# Nanobody variants against ureidoglycolate hydrolase

The target was ureidoglycolate hydrolase from the Rhizobium/Agrobacterium group.

Target sequence: MISIVPQPLTQETFAPYGLVSGLTEVGSLLIEDAFGATEDAQKPVLQVVKIASPQQIVVIKQLEAHPFSAQTFLPLDMAPSLIVVCDWNGTEGPDVATLKAFVARPDQIITYHRGVLHHKITPLAALATFAMAMRQTGRGGDTVIYELGEPVGVDPSV

Starting nanobody, numbered sequentially rather than by an antibody scheme: QLQLVESGGGLVQAGGSLRLSCTASGRGHTMGWFRQGPGKEREFVARISWNTDRIYYADSVKGRFTISRDNAKNTLYLQMNSLKSEDTAVYYCAASDGPVGGRAQFYDSWGKGTRVTVSS

A model of the two together, with the target as the first chain:
């Protein structure tokens, strides 16, 4: 199994895939691009998910993309997370050689650009809660899944 | 959304060449070409990823077609060589505000198309 090592999540390194946001000072944060969407996706969705992560090595078996909306994740309990993204292959599906992994700090908010191939949010804690915001069509098809031919390991402990 | 205008289509004999142009009102994260032949669904031809500078081609056109762009003119090109009758189609320029692949549903800006007819 091919294995990759994550890098720290920064706006500079993540810019092709989305926005990295967060508050480091007293104040407020406005994420103007958090709800970028096509005309088809006018229904705003706020979802709260609780996720367990029992694995020491995260095994990437599938990726997803959202064709109609940007997608934002906000950590609610200050857990770090693993962010995995990938470029598109020329016809369809992931270009696995381009997989990149990042460790997001607990105070970092992630907004994926519309259509970015990514792995589901994965906490680097046994249990973590996230808010997710996006727009949806209301008719399905808002998430497209791509199975990898061979799984890729990501070891966040390095 | 971008305004996209294709040009350069026409009638050409098999084995010949054409160069398509697409003038855009701005620049997307991904720009590309699709085509729709008679009685067929729209299919991916080529794309260039702005943020990674990567170029991808459909297998049916690899080695024959070349996608390129001129950033100063906001123009996307498709050089089509060694044309075959199966290349007959309306060719569409497309753009996305995100880094997307070859599925048409991910592209949010489209031109009206330019017709290419390859005669045998």
């Amino acid at each position: 199994m091919i294995s990759i090592v994550p890098q720290p999540l920064t706006q500079e390194t993540f810019a092709p895939y989305g926005l990295v946001s967060g508050l480091t000072e007293v104040g407020s944060l406005l994420i103007e691009d958090a709800f970028g969407a096509t005309e088809d996706a006018q229904k705003p969705v706020l979802q709260v998910v609780k996720i367990a992560s029992p694995q020491q090595i995260v095994v990437i078996k599938q990726l997803e993309a959202h064709p109609f909306s940007a997608q934002t994740f906000l950590p609610l309990d200050m857990a770090p997370s693993l962010i995995v993204v990938c470029d598109w292959n020329g016809t369809e599906g992931p270009d696995v050689a381009t997989l990149k992994a990042f460790v997001a700090r607990p105070d970092q908010i992630i907004t994926y650009h519309r259509g970015v191939l990514h792995h589901k949010i994965t906490p680097l804690a046994a249990l973590a809660t996230f808010a997710m915001a996006m727009r949806q069509t209301g008719r399905g098809g808002d998430t497209v899944i791509y199975e990898l031919g061979e799984p890729v390991g990501v070891d966040p402990s390095v | 959304q971008l305004q996209l205008v294709e040009s350069g289509g026409g009638l050409v004999q098999a084995g010949g060449s054409l160069r398509l142009s697409c003038t855009a009102s701005g620049r997307g994260h991904t720009m590309g070409w699709f085509r729709q032949g008679p009685g067929k669904e729209r299919e991916f031809v080529a794309r260039i990823s702005w943020n990674t500078d990567r170029i991808y081609y459909a297998d049916s056109v690899k080695g024959r077609f070349t996608i390129s762009r001129d950033n100063a003119k906001n123009t996307l090109y498709l050089q089509m060589n060694s044309l075959k009758s199966e290349d007959t189609a309306v060719y569409y320029c497309a753009a996305s505000d995100g880094p997307v692949g070859g599925r048409a549903q991910f592209y949010d800006s489209w031109g009206k198309g330019t017709r290419v007819t390859v005669s045998s």

Nothing was measured in a laboratory: all structures and outcomes were computed predictions.

## CDR3 and the target's loops

The first design carried P99S in the binder's third complementarity-determining region (CDR3). The proline had rested against target H113 and V116, with a hydrogen bond from its backbone to target W88. Compared with the starting nanobody, this binder showed a large gain in predicted affinity and became the working design.

S99 lay against target P16 and Y17, forming a backbone-to-backbone hydrogen bond with that proline and another hydrogen bond with target D87. Elsewhere, binder H29 reached target P16 and binder Q105 bonded to target R114, while binder D97 lost its salt bridge to that arginine. Replacing proline frees a backbone NH and loosens the chain, which probably let the loop settle differently.

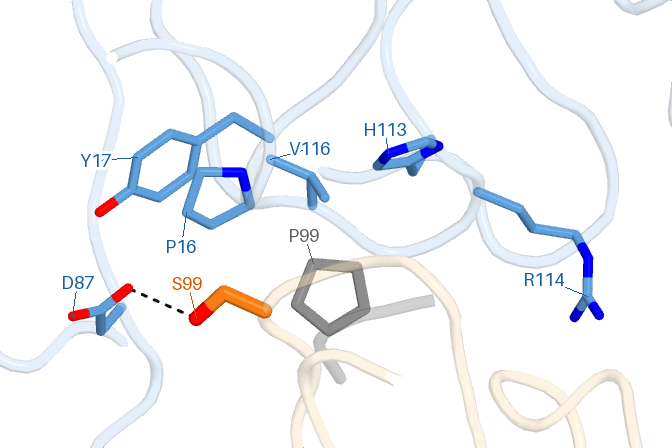
P99S with target P16, Y17, D87, H113, R114 and V116, showing the old side chain in gray, the new in orange and target residues in blue. Only one of the repeated predictions is pictured each time, with dashes for its possible hydrogen bonds; only those that persist from model to model count as bonds in the text.

G102A added a methyl group to a CDR3 glycine that grazed target G90 and T91. Swapped into the working design, it left predicted binding about the same and was not kept. The alanine rested against target T91, apparently fitting without adding much.

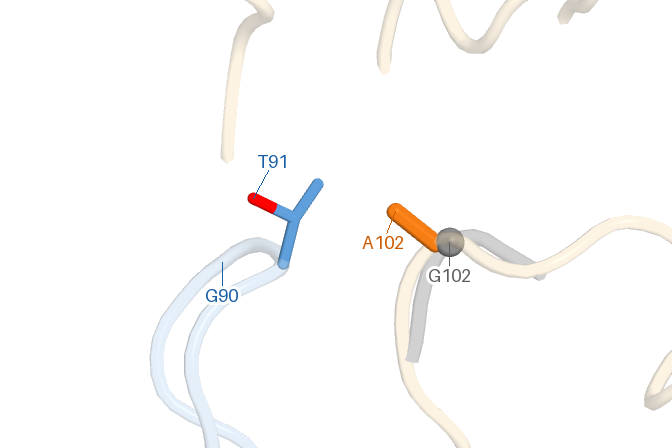
G102A beside target G90 and T91.

## CDR1, CDR2 and their neighbors

Y56Q/R103L changed two regions of the binder. Y56, flanking CDR2, had lain against target N89 and G90 and hydrogen-bonded to the backbone of target W88, while R103 in CDR3 had bonded to target Y146. Computationally, this binder compared unfavorably with the working design and was set aside. Q56 bonded to the target backbone at W88 and G90 but lacked the ring's packing, and L103 moved against target W88 and T91. Losing either the ring or the arginine could have been responsible.

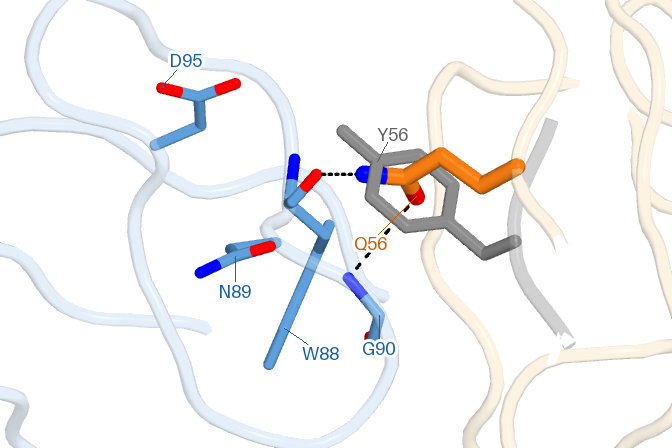
Y56Q with target W88, N89, G90 and D95.

N51G removed a CDR2 side chain that had no consistent contact with the target. Relative to the working design, predicted affinity was essentially unchanged, and the edit was dropped. Glycine found no partner either, suggesting that the position contributed little.

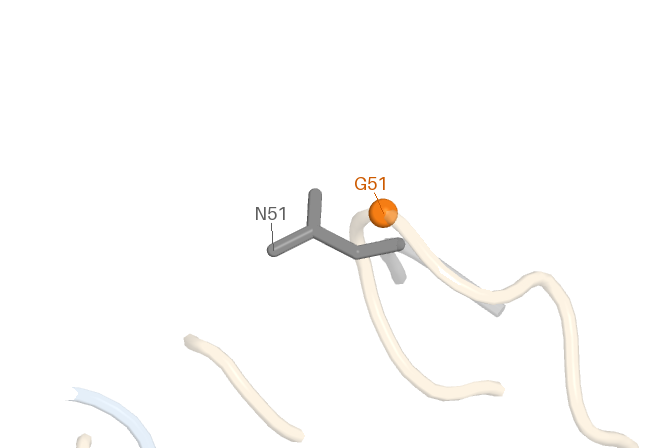
N51G, with no target residue near enough to draw.

H29W enlarged the CDR1 residue that leaned on target P16. The edit boosted predicted binding and joined the working design. W29 kept the same partner, and its broader ring may have covered the proline better, a common favorable pairing. Elsewhere, binder R54 gained packing against target D87 and a hydrogen bond to the backbone of target W88, while binder R103 lost its bond to target Y146.

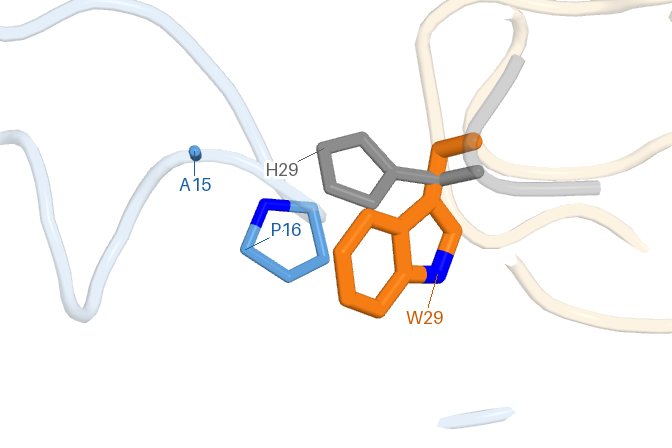
H29W beside target A15 and P16.

Y56F/D108N removed a hydroxyl and a charge. Binder Y56 had bonded to the backbone of target W88 and covered target N89 and G90, and binder D108, late in CDR3, had formed a salt bridge with target R114. In the computation, this binder compared favorably with the working design and replaced it. F56 kept the packing without the hydrogen bond, and N108 only brushed target R114. Polar contacts may not repay the cost of shedding water, although this design alone could not assign credit to either edit.

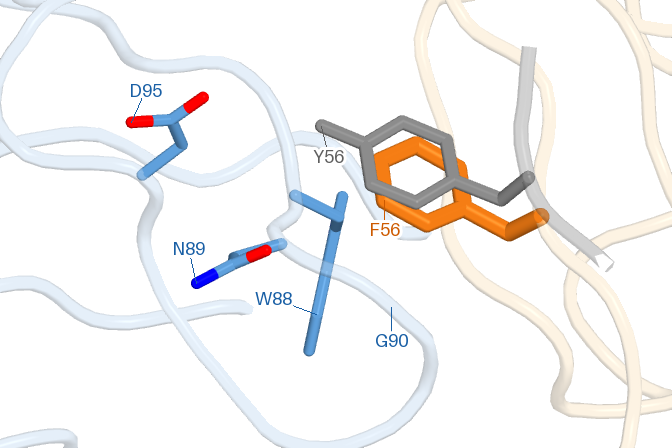
Y56F with target W88, N89, G90 and D95.

## CDR3 around target W88 and P67

G101I put a branched side chain on a CDR3 glycine that lightly touched target W88 and G90. Against the working design, the binder showed a large loss of predicted affinity. No reliable bound arrangement emerged, so new contacts could not be read. The loop may have needed glycine's small size or its unusual backbone angles.

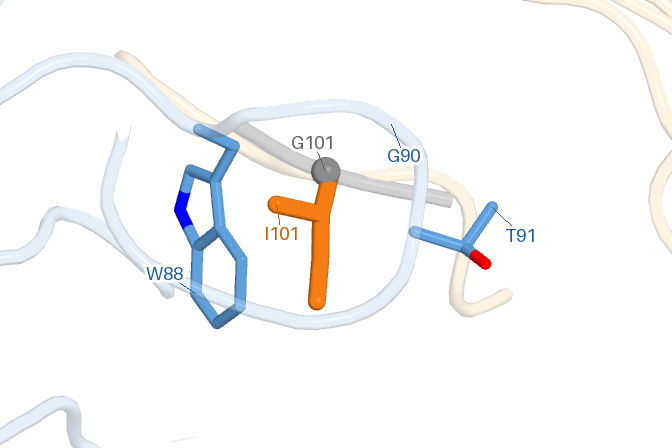
G101I laid onto the earlier design's pose, with target W88, G90 and T91.

S99N/G101K replaced that glycine along with the serine that engaged target P16, Y17 and D87. Introduced into the working design, the pair severely impaired predicted binding. The binder could not be placed with confidence. Given the result with isoleucine, lysine at 101 was a plausible cause, but S99N could have contributed.

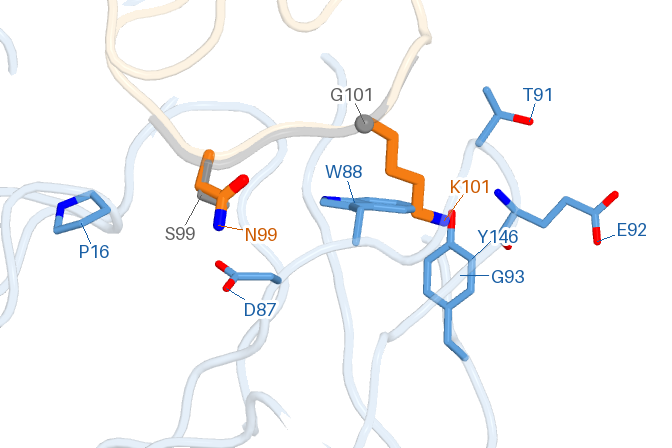
S99N/G101K laid onto the earlier design's pose, with target residues including P16, D87, W88 and E92.

F56Y/F106Y added a hydroxyl to each of two binder rings: F56, against target N89 and G90, and F106, against target P67, W88 and G115. Computationally, this binder bound far less favorably than the working design. Both rings kept their partners, and Y56 regained its bond to the backbone of target W88, so the contacts did not explain the loss.

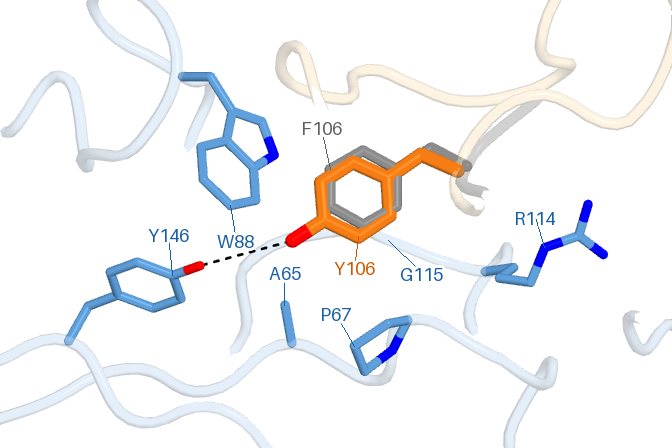
F106Y with target A65, P67, W88, R114, G115 and Y146.

G101M/F106W enlarged both the glycine near target W88 and G90 and the ring against target P67, W88 and G115. Predicted affinity fell far below that of the working design. No trustworthy complex was obtained. Crowding around target W88 seemed possible, though the two edits could not be separated.

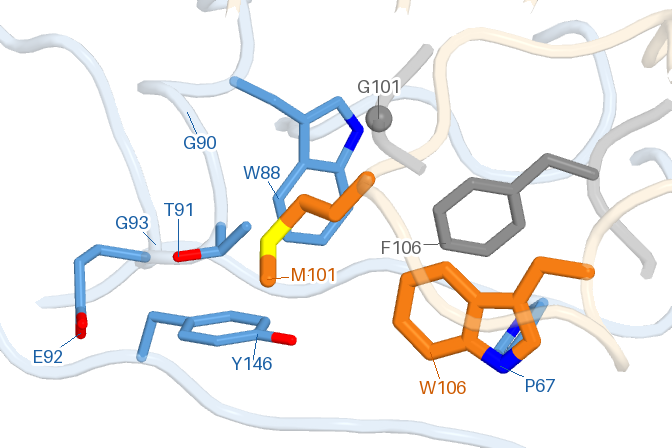
G101M/F106W with target residues including P67, W88, G90 and T91.

F106Y was then made alone, on the ring that met target P67, W88 and G115. In the working design, it impaired predicted binding. Y106 touched the same residues, so the contacts offered no explanation, but its hydroxyl may have been poorly accommodated in these largely nonpolar surroundings. The loss was smaller than with F56Y/F106Y, suggesting that phenylalanine was also preferable at binder position 56, at least alongside Y106.

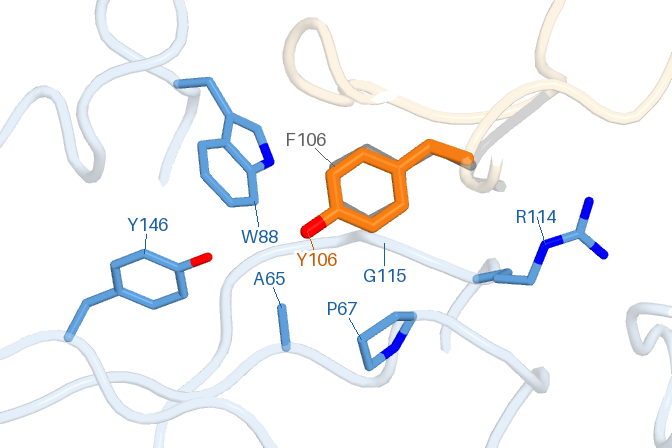
F106Y amid target A65, P67, W88, R114, G115 and Y146.

D97N/F106Q placed amides at two CDR3 positions. D97 had rested on target H113, and F106 on target P67, W88 and G115. The modelled binder bound less favorably than the working design. N97 preserved its contact, whereas Q106 retained only target G115. Lost aromatic packing was the likelier cause, although removing the charge at 97 was never tested alone.

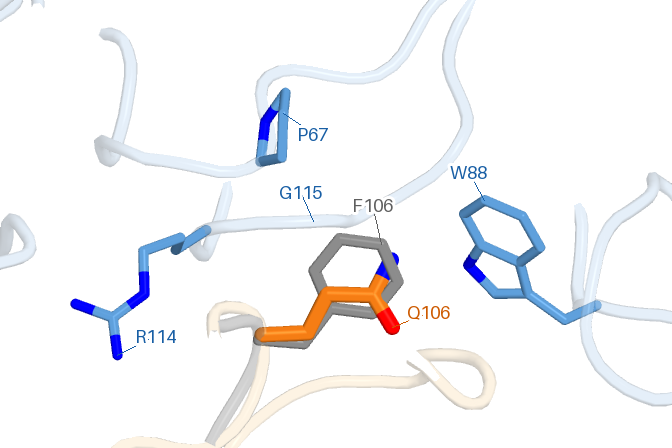
F106Q with target P67, W88, R114 and G115.

R103I replaced a binder arginine that by then only skimmed target P67, V144 and Y146. In comparison with the working design, it brought a large loss of predicted affinity. I103 lay against target W88, and the backbone of target G90 bonded to binder G102 instead of binder R47. A hydrophobic residue here may have drawn the loop into a poorer arrangement, consistent with leucine's earlier move toward the same tryptophan.

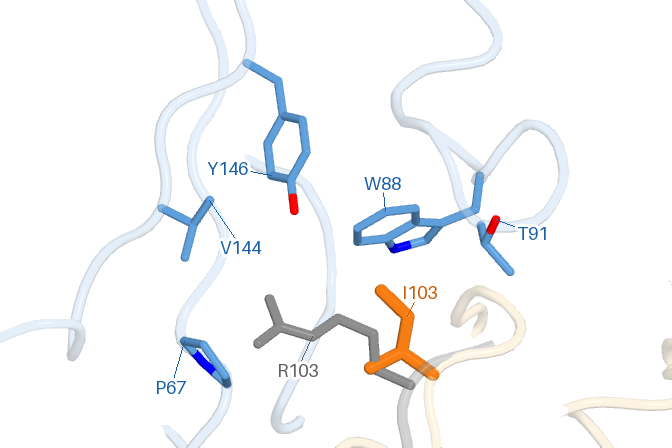
R103I with target P67, W88, T91, V144 and Y146.

G101W/R103I changed two lightly engaged binder residues, the glycine near target W88 and G90 and the arginine near target P67, V144 and Y146. Together the edits sharply weakened predicted binding, leaving no dependable placement of the binder. R103I had been damaging alone, so the tryptophan's share was uncertain.

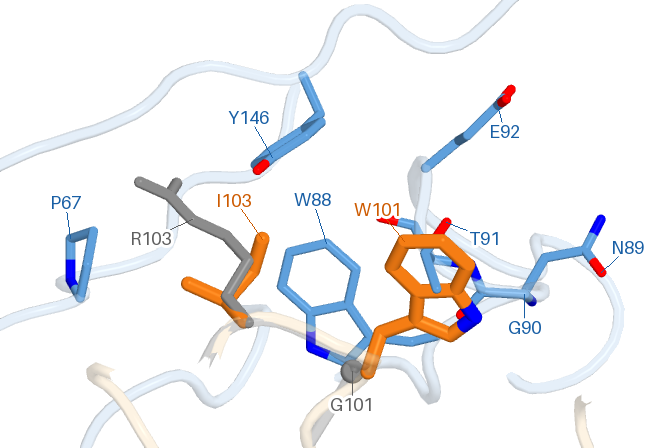
G101W/R103I laid onto the earlier design's pose, with target residues including P67, W88, G90 and Y146.

## The base of CDR2 and the middle of CDR3

S49N altered a CDR2 residue with no lasting target contact. Computationally, the binder bound comparably to the working design, which stayed as it was. N49 also made no stable contact, probably because it lay outside the interface.

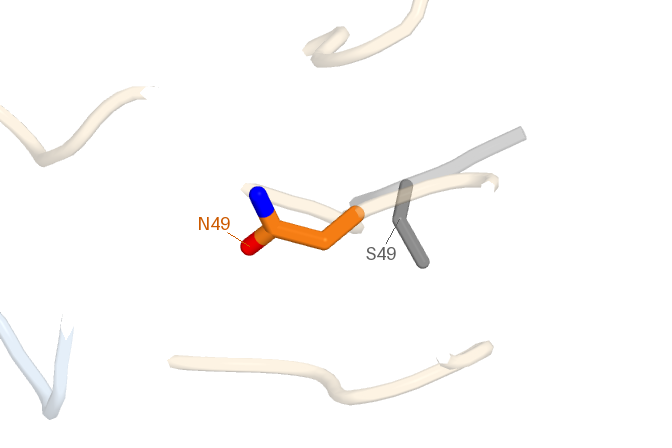
S49N, with no target residue close enough to show.

R47N/S99Y replaced the arginine at the base of CDR2, which bonded to the backbone of target G90, and the serine that met target P16, Y17 and D87. The binder showed about the same predicted affinity as the working design and was not carried forward. N47 had no steady partner. Y99 lost the bond to target D87 but kept the packing and the backbone bond to target P16, while binder W29 gained contact with target A15. Backbone geometry therefore seemed more important at 99 than serine's hydroxyl, unless the edits offset each other.

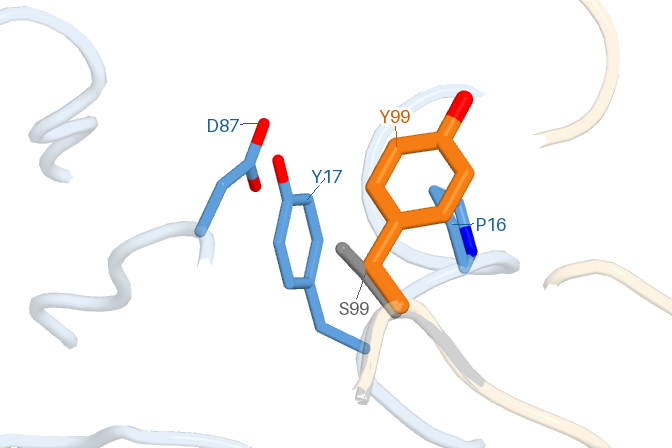
S99Y beside target P16, Y17 and D87.

G101E introduced an acidic side chain at the binder glycine bordering target W88 and G90. Swapped into the working design, it greatly impaired predicted binding. E101 pressed against target W88 and T91, but binder F44 lost contact with that threonine, and binder Y107 lost its backbone bond to target R114. Making room for a side chain apparently disturbed other contacts, which fitted the losses in every design that replaced this glycine.

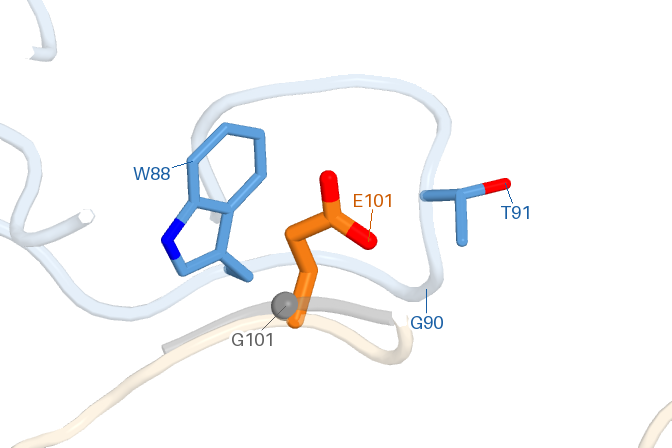
G101E with target W88, G90 and T91.

V100Y enlarged the CDR3 valine that sat against target G115. In the computation, this binder bound far less favorably than the working design. Its position on the target was unresolved, but a tyrosine ring was plausibly too large for a site so close to the target backbone.

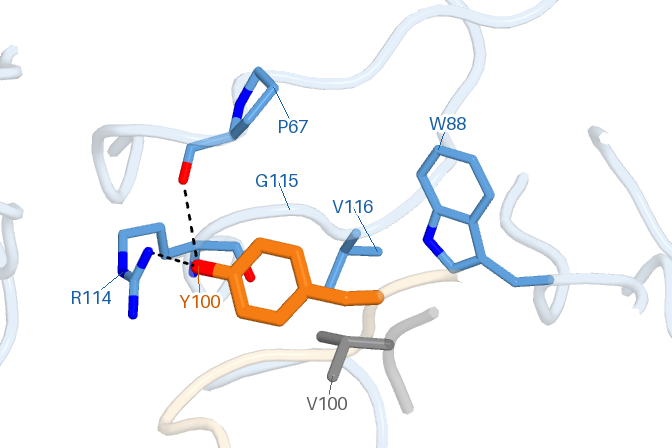
V100Y with target P67, W88, R114, G115 and V116.

## The whole interface

The best design carried H29W/Y56F/P99S/D108N and ranked far above the start, with a confidently predicted interface.

Its sequence: QLQLVESGGGLVQAGGSLRLSCTASGRGWTMGWFRQGPGKEREFVARISWNTDRIFYADSVKGRFTISRDNAKNTLYLQMNSLKSEDTAVYYCAASDGSVGGRAQFYNSWGKGTRVTVSS

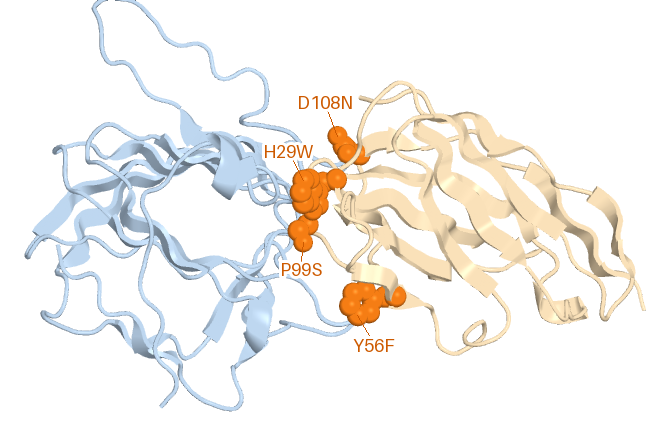
The final complex, with the target pale blue, the binder pale orange and side chains that differ from the start as orange spheres.

The predictions favored a binder that met target P16 with a broad ring at 29 and a backbone hydrogen bond from 99, where serine served much better than proline. They favored phenylalanine at 106, against target P67, W88 and G115, and probably at 56, against target N89 and G90. Binder R54 formed salt bridges with target D87 and D95, and the backbones of binder Q105 and Y107 held target R114, though these positions were never edited. A salt bridge from binder position 108 appeared dispensable, and the edits at 49, 51 and 102 made little difference.

Within CDR3, the predictions favored a compact valine at 100, glycine at 101 and arginine at 103, even though the last two made little direct contact. They argued against a bulky ring at 100, a side chain at 101, a branched hydrophobic residue at 103 and added polarity at 106.